# Mutating a nanobody against a glyoxalase-family enzyme

The target was a catechol 2,3-dioxygenase-like lactoylglutathione lyase family enzyme from Micrococcales.

Target sequence: MTSRLGEINLDCTDPEASARFWCAALGWVVVDRQTDHLEIAPAALDRDERRAAMQRGAVPTSIVLALVPEPKTTKNRLHLDLTPVDVTHEVEVTRLLALGATRVDVGQARDEPWTVLADPDGNEFCVLRSLVDGESSPAAEHGD

Starting nanobody, numbered sequentially along the chain: EVQLVESGGGLVQAGGSLRLSCVASGITFGDNLVAWYRQPPGNERDWVATIYKDDTFYADSVKGRFTVSRDNAKNTLYLQMNSLEPEDTATYYCWDYKNEIWGQGTLVTVSS

Structure prediction before any mutation:
Amino acid sequence: MTSRLGEINLDCTDPEASARFWCAALGWVVVDRQTDHLEIAPAALDRDERRAAMQRGAVPTSIVLALVPEPKTTKNRLHLDLTPVDVTHEVEVTRLLALGATRVDVGQARDEPWTVLADPDGNEFCVLRSLVDGESSPAAEHGD
Amino acid sequence: EVQLVESGGGLVQAGGSLRLSCVASGITFGDNLVAWYRQPPGNERDWVATIYKDDTFYADSVKGRFTVSRDNAKNTLYLQMNSLEPEDTATYYCWDYKNEIWGQGTLVTVSS
């Protein structure tokens, strides 16, 4: 019997606002609402379906947006990485900024192939090279 | 031809209200991500508000004062601007993410 990675907690001061951002960013939905947190996931499962999927090792990771009273004051030591899958890196960064993300400098070199953003609560995440920008080859550029 | 056309700008006194419109032709807004940006005189273009499906998103500087909405029957995006301040003086632009196009802009001037 082994453990499953089921969920990642992000502390925030406004879980509803954070959930709006992350659901729009990832195409996810809110699957649970409690007084002190929201849970978001790629798709809703009812409780019995989720329990069965967890036992099979088939439940995708979810994000819990956990209410805390204090604002963020230092850089996180863990962050999420997003891979754009159907638009260029620059187009995806533009979209995330229009959802309320901000650019941040956490010491990265400015010619890195990824962009560091923060969500509306200041939690850092990276936008990686897009699949459509990736190891560009003539076939990849023409294919999709 | 695909176009976004903004209207409703003008001169208004501080504390006043305006409603901006952006009409799309050649495309349908639908549930797509559409946004308002503004460019203050001599400054960079700043994000203001976004609507995506049924969700709305606002820059901190306009929360509680501005409301973005969409009327899909008229293929029109709106920005209701209340409690206007001189710092809101800018050219306001409509932006459609899916087609990566901007409107021509509409000037809003807020006098003190």

However plausible they look, all structures and binding effects here were computed, not measured.

1. The first variant carried F29→L + Y52→F + E100→Q. The predicted call was much stronger binding, and it became the running best. Binder position 29 made no steady contact either way, and F52 lay against target A24 as Y52 had. In CDR3, E100 had only grazed target V91, whereas Q100 packed against it, perhaps because a neutral amide suits a hydrophobic neighbor better than a charge does. Binder Y37 and W95 also gained contacts with target A98 and R95, respectively. No single mutation could be credited from this variant alone.

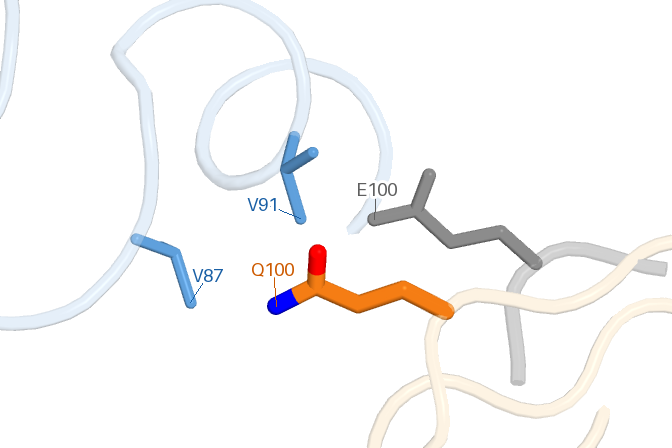
E100→Q near target V87 and V91, with the old side chain gray, the new one orange and target residues blue. Only one of the repeated predictions is pictured each time, with dashes for its possible hydrogen bonds; the text counts only contacts that most of the models share.

2. The Y97→F variant's computed affinity was far below that of the running best. In CDR3, Y97 had rested on target V87, V91 and R95. Phenylalanine kept the last two but lost V87, and binder Y37 left target A98. Only a hydroxyl had been removed, so its reach or polarity probably mattered.

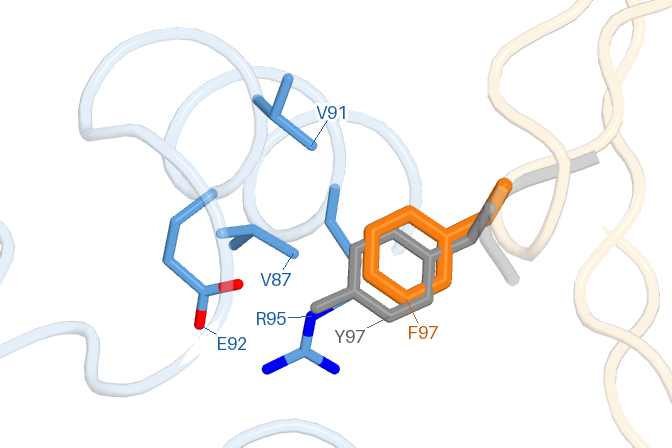
Y97→F with target V87, V91, E92 and R95.

3. According to the prediction, Y97→L made the binder much worse at holding the target. The variant could not be placed reliably, so its contacts were unknown. Leucine is hydrophobic but shorter than tyrosine, and presumably could not cover the same stretch of target V87, V91 and R95.

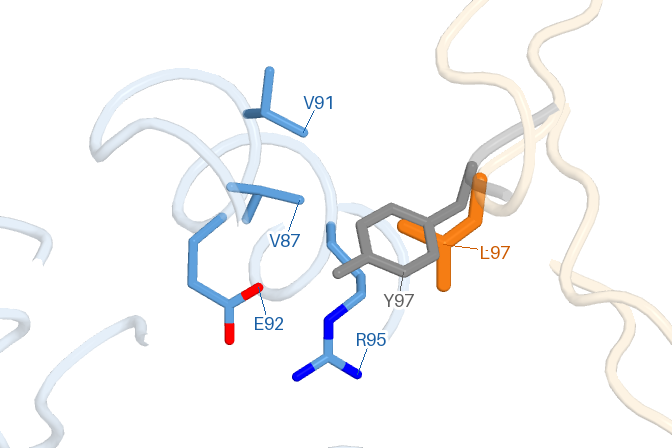
Y97→L overlaid on the earlier pose, with target V87, V91, E92 and R95.

4. With F57→Y, the modelled hold loosened sharply. F57, in CDR2, had lain against target R20 and L99, while the variant found no dependable binding position. The added hydroxyl may have been awkward to accommodate in this largely nonpolar contact.

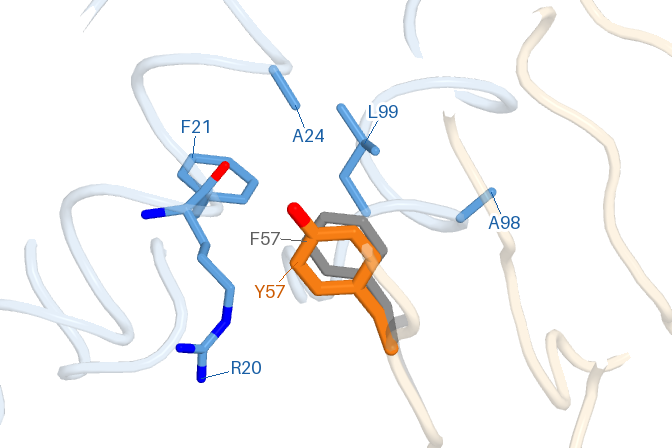
F57→Y overlaid on the earlier pose, with target R20, F21, A24, A98 and L99.

5. Next came A35→Y, and the predicted call was much weaker binding. Binder A35, in CDR1, had just brushed target A98, and no trustworthy complex emerged with tyrosine. A light contact need not mean spare room: the large ring probably crowded the target helix or neighboring binder residues.

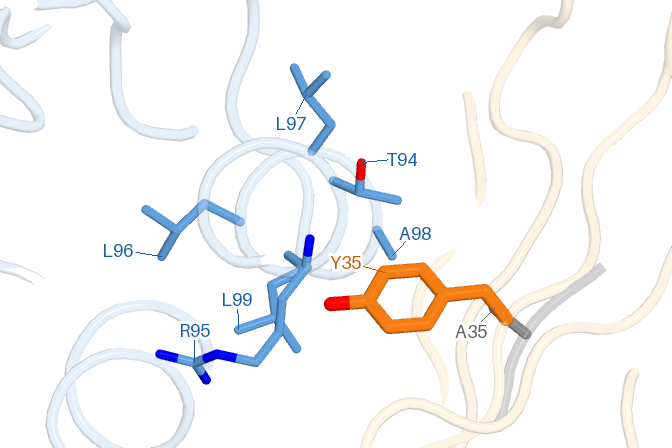
A35→Y overlaid on the earlier pose, with target T94 through L99.

6. For Y97→E, the expected affinity was far lower than the running best's, and the binding position was unresolved. Glutamate might seem a natural partner for target R95, but it removed the ring that also covered V87 and V91. It would also have brought a negative charge near target E92.

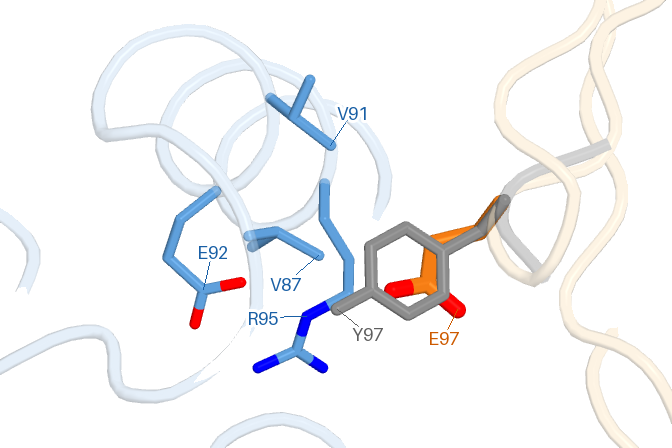
Y97→E overlaid on the earlier pose, with target V87, V91, E92 and R95.

7. By the prediction, L33→E + A35→G + Y97→N left the binder far less able to hold the target, with no reliable placement. Binder L33, in CDR1, had packed against target R95 and L99. The mutations put a charge there, removed the methyl beside target A98 and shrank the ring at binder position 97 to an amide. Each plausibly cost nonpolar contact, but their shares could not be separated.

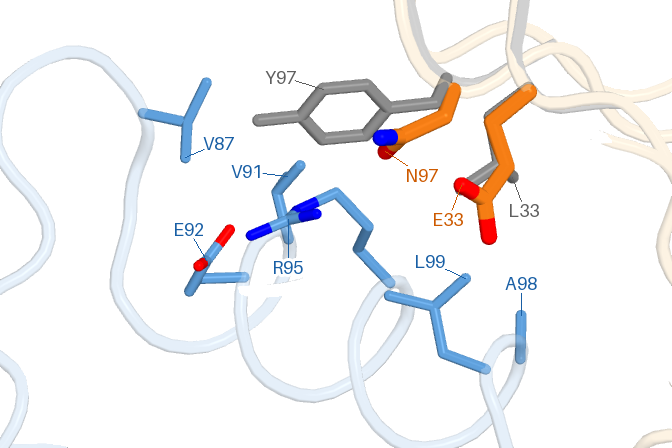
Y97→N and L33→E overlaid on the earlier pose, with target V87, V91, E92, R95, A98 and L99.

8. With Q100→E, the computed grip weakened greatly and the binder's placement became uncertain. This restored the original charge where glutamine had packed against target V91. The reversal suggested that Q100 contributed to the first variant's gain, although the starting design had formed a modelled interface with E100.

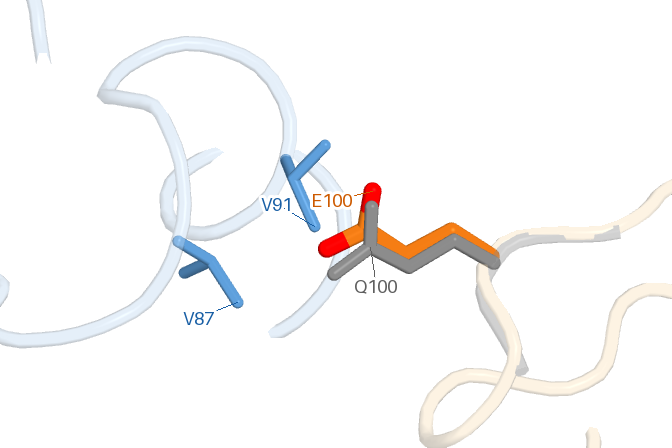
Q100→E overlaid on the earlier pose, with target V87 and V91.

9. For L33→M, the predicted call was enhanced binding, and the variant became the running best. Methionine kept leucine's contacts with target R95 and L99 and added A98, probably because its longer, flexible chain fitted the helix more closely. The gain came despite losses elsewhere: binder Y37 gave up its contact with target A98 and a hydrogen bond to the T94 backbone, and binder W47 left target L97.

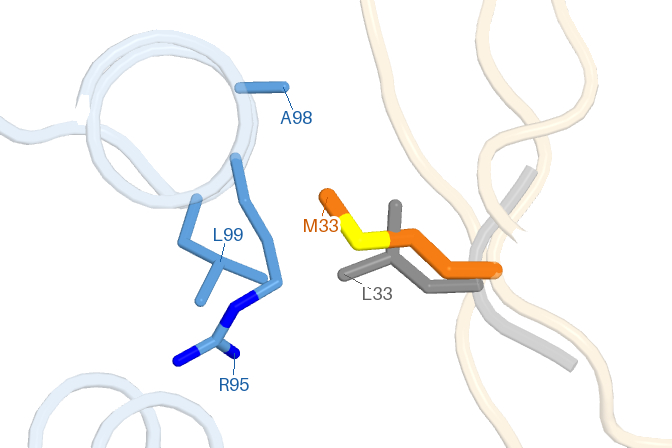
L33→M with target R95, A98 and L99.

10. The D55→W variant's modelled affinity was higher than that of the running best, which it replaced. In CDR2, aspartate had packed only against target R20, while tryptophan also reached C23 and A24. Covering more of this helix with a broad ring was apparently worth more than keeping a negative charge beside the arginine.

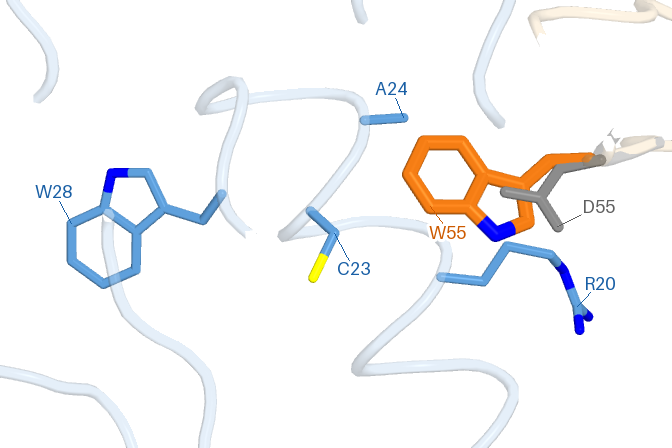
D55→W with target R20, C23, A24 and W28.

11. According to the prediction, F57→W made the binder worse at holding the target. Tryptophan retained target R20 and L99, added A24 and formed a hydrogen bond to the L99 backbone. These contacts did not explain the decline, although the bulkier ring may have fitted with some strain.

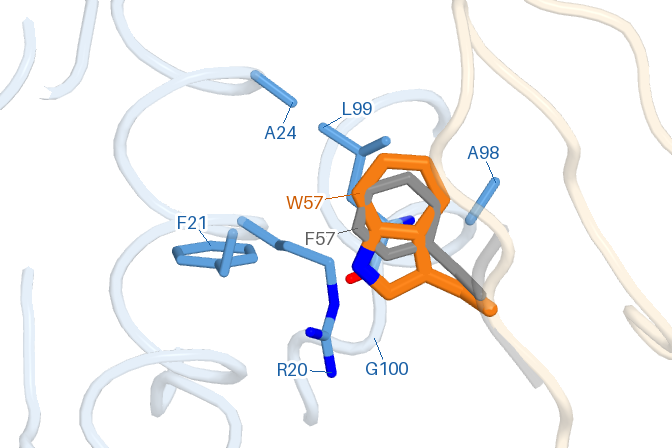
F57→W with target R20, F21, A24, A98, L99 and G100.

12. With T56→D, the expected hold was essentially unchanged, and the running best stayed. Both side chains at this CDR2 position made only glancing contact with target R20, so the new charge was probably too peripheral to form a useful salt bridge.

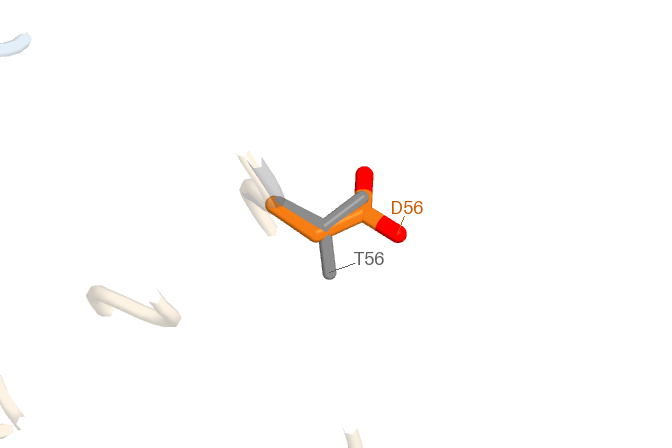
T56→D, with no target residue close enough to be drawn.

13. Then came M33→Q + F57→I + Y97→E, with a predicted call of greatly reduced binding. No convincing complex formed. The mutations made the contact with target R95, A98 and L99 polar and removed the rings facing R20 and V91. Y97→E had already been damaging alone, so little could be learned about the other two.

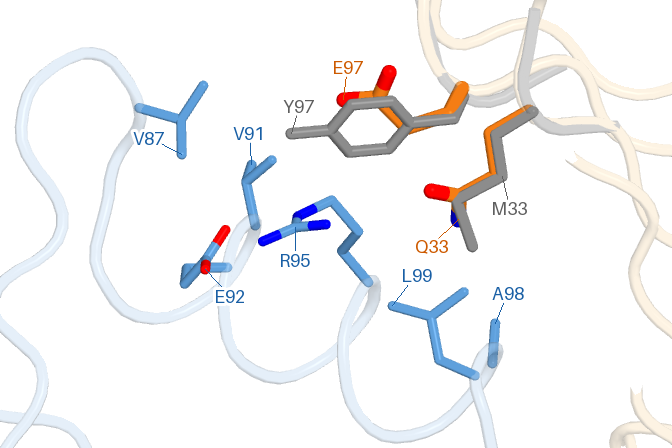
Y97→E and M33→Q overlaid on the earlier pose, with target V87, V91, E92, R95, A98 and L99.

14. Y97→E, now alone alongside M33 and W55, gave a computed affinity far below the running best's. Again the binder could not be positioned with confidence. The gains elsewhere apparently could not make up for losing the ring against target V91 and R95.

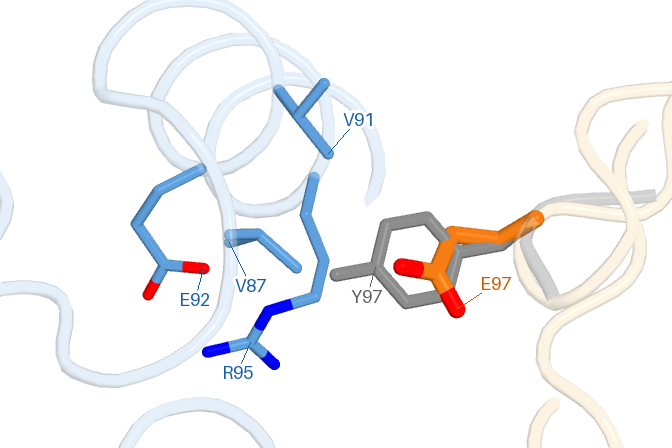
Y97→E overlaid on the earlier pose, with target V87, V91, E92 and R95.

15. The prediction for Y97→W was a binder about equally good at holding the target, so tyrosine was kept. Tryptophan preserved target V91 and R95, reached V87, and hydrogen-bonded to T94 and the V91 backbone, without a net gain. Like tyrosine, it pairs an aromatic ring with a polar group, which may explain why it was tolerated where phenylalanine was not.

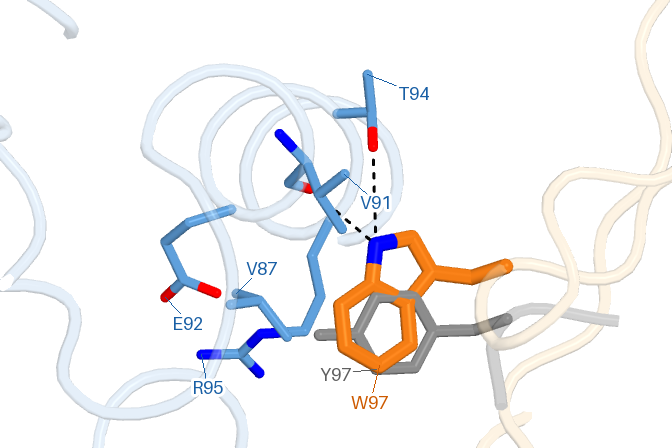
Y97→W with target V87, V91, E92, T94 and R95.

16. With F52→Y + F57→Y + Y97→L, the modelled hold loosened. Binder Y52 still touched target A24, and Y57 kept R20 and L99 while hydrogen-bonding to the R20 backbone. Leucine at binder position 97 retained target R95 but lost V91, which binder Q100 now contacted. The decline was milder than F57→Y or Y97→L had each caused in an earlier background, a reminder that effects depend on context.

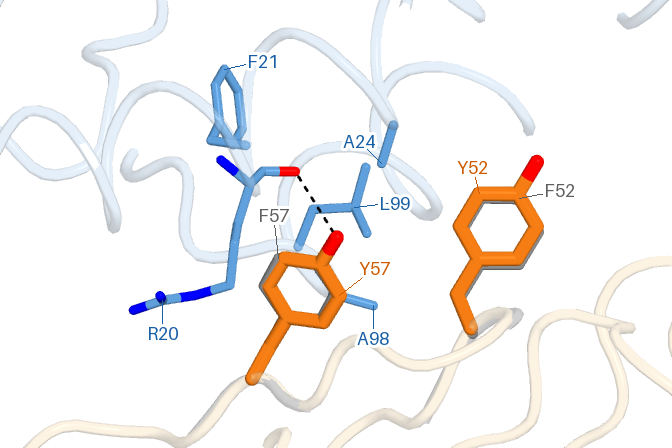
F57→Y and F52→Y with target R20, F21, A24, A98 and L99.

The best design overall was variant 10, carrying F29→L + L33→M + Y52→F + D55→W + E100→Q. It had a confidently modelled interface and was predicted to bind far better than the start.

Final sequence: EVQLVESGGGLVQAGGSLRLSCVASGITLGDNMVAWYRQPPGNERDWVATIFKDWTFYADSVKGRFTVSRDNAKNTLYLQMNSLEPEDTATYYCWDYKNQIWGQGTLVTVSS

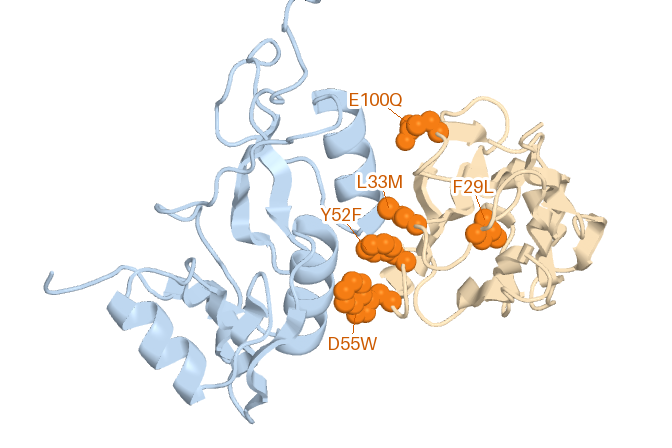
The final complex, with the target pale blue, the binder pale orange and side chains differing from the start as orange spheres.

For this target, the predictions favored mostly nonpolar packing across two helices. On the helix bearing target R20, C23 and A24, they favored aromatic binder residues: W55, F52 and F57, the last bridging to target L99. On the other helix, they favored flexible, hydrophobic M33 against target R95, A98 and L99, tyrosine or tryptophan at binder position 97 against V91 and R95, and neutral Q100 nearby. Binder W47 and T50, hydrogen-bonded to the target's A98 backbone, and binder W95, against target T94, also carried the interface but were never varied.

The predictions argued against glutamate at binder positions 97 and 100, phenylalanine or leucine at 97, a bulky ring at 35, and tyrosine or tryptophan at 57. Extra hydrogen bonds or a nearby opposite charge did not by themselves improve predicted binding.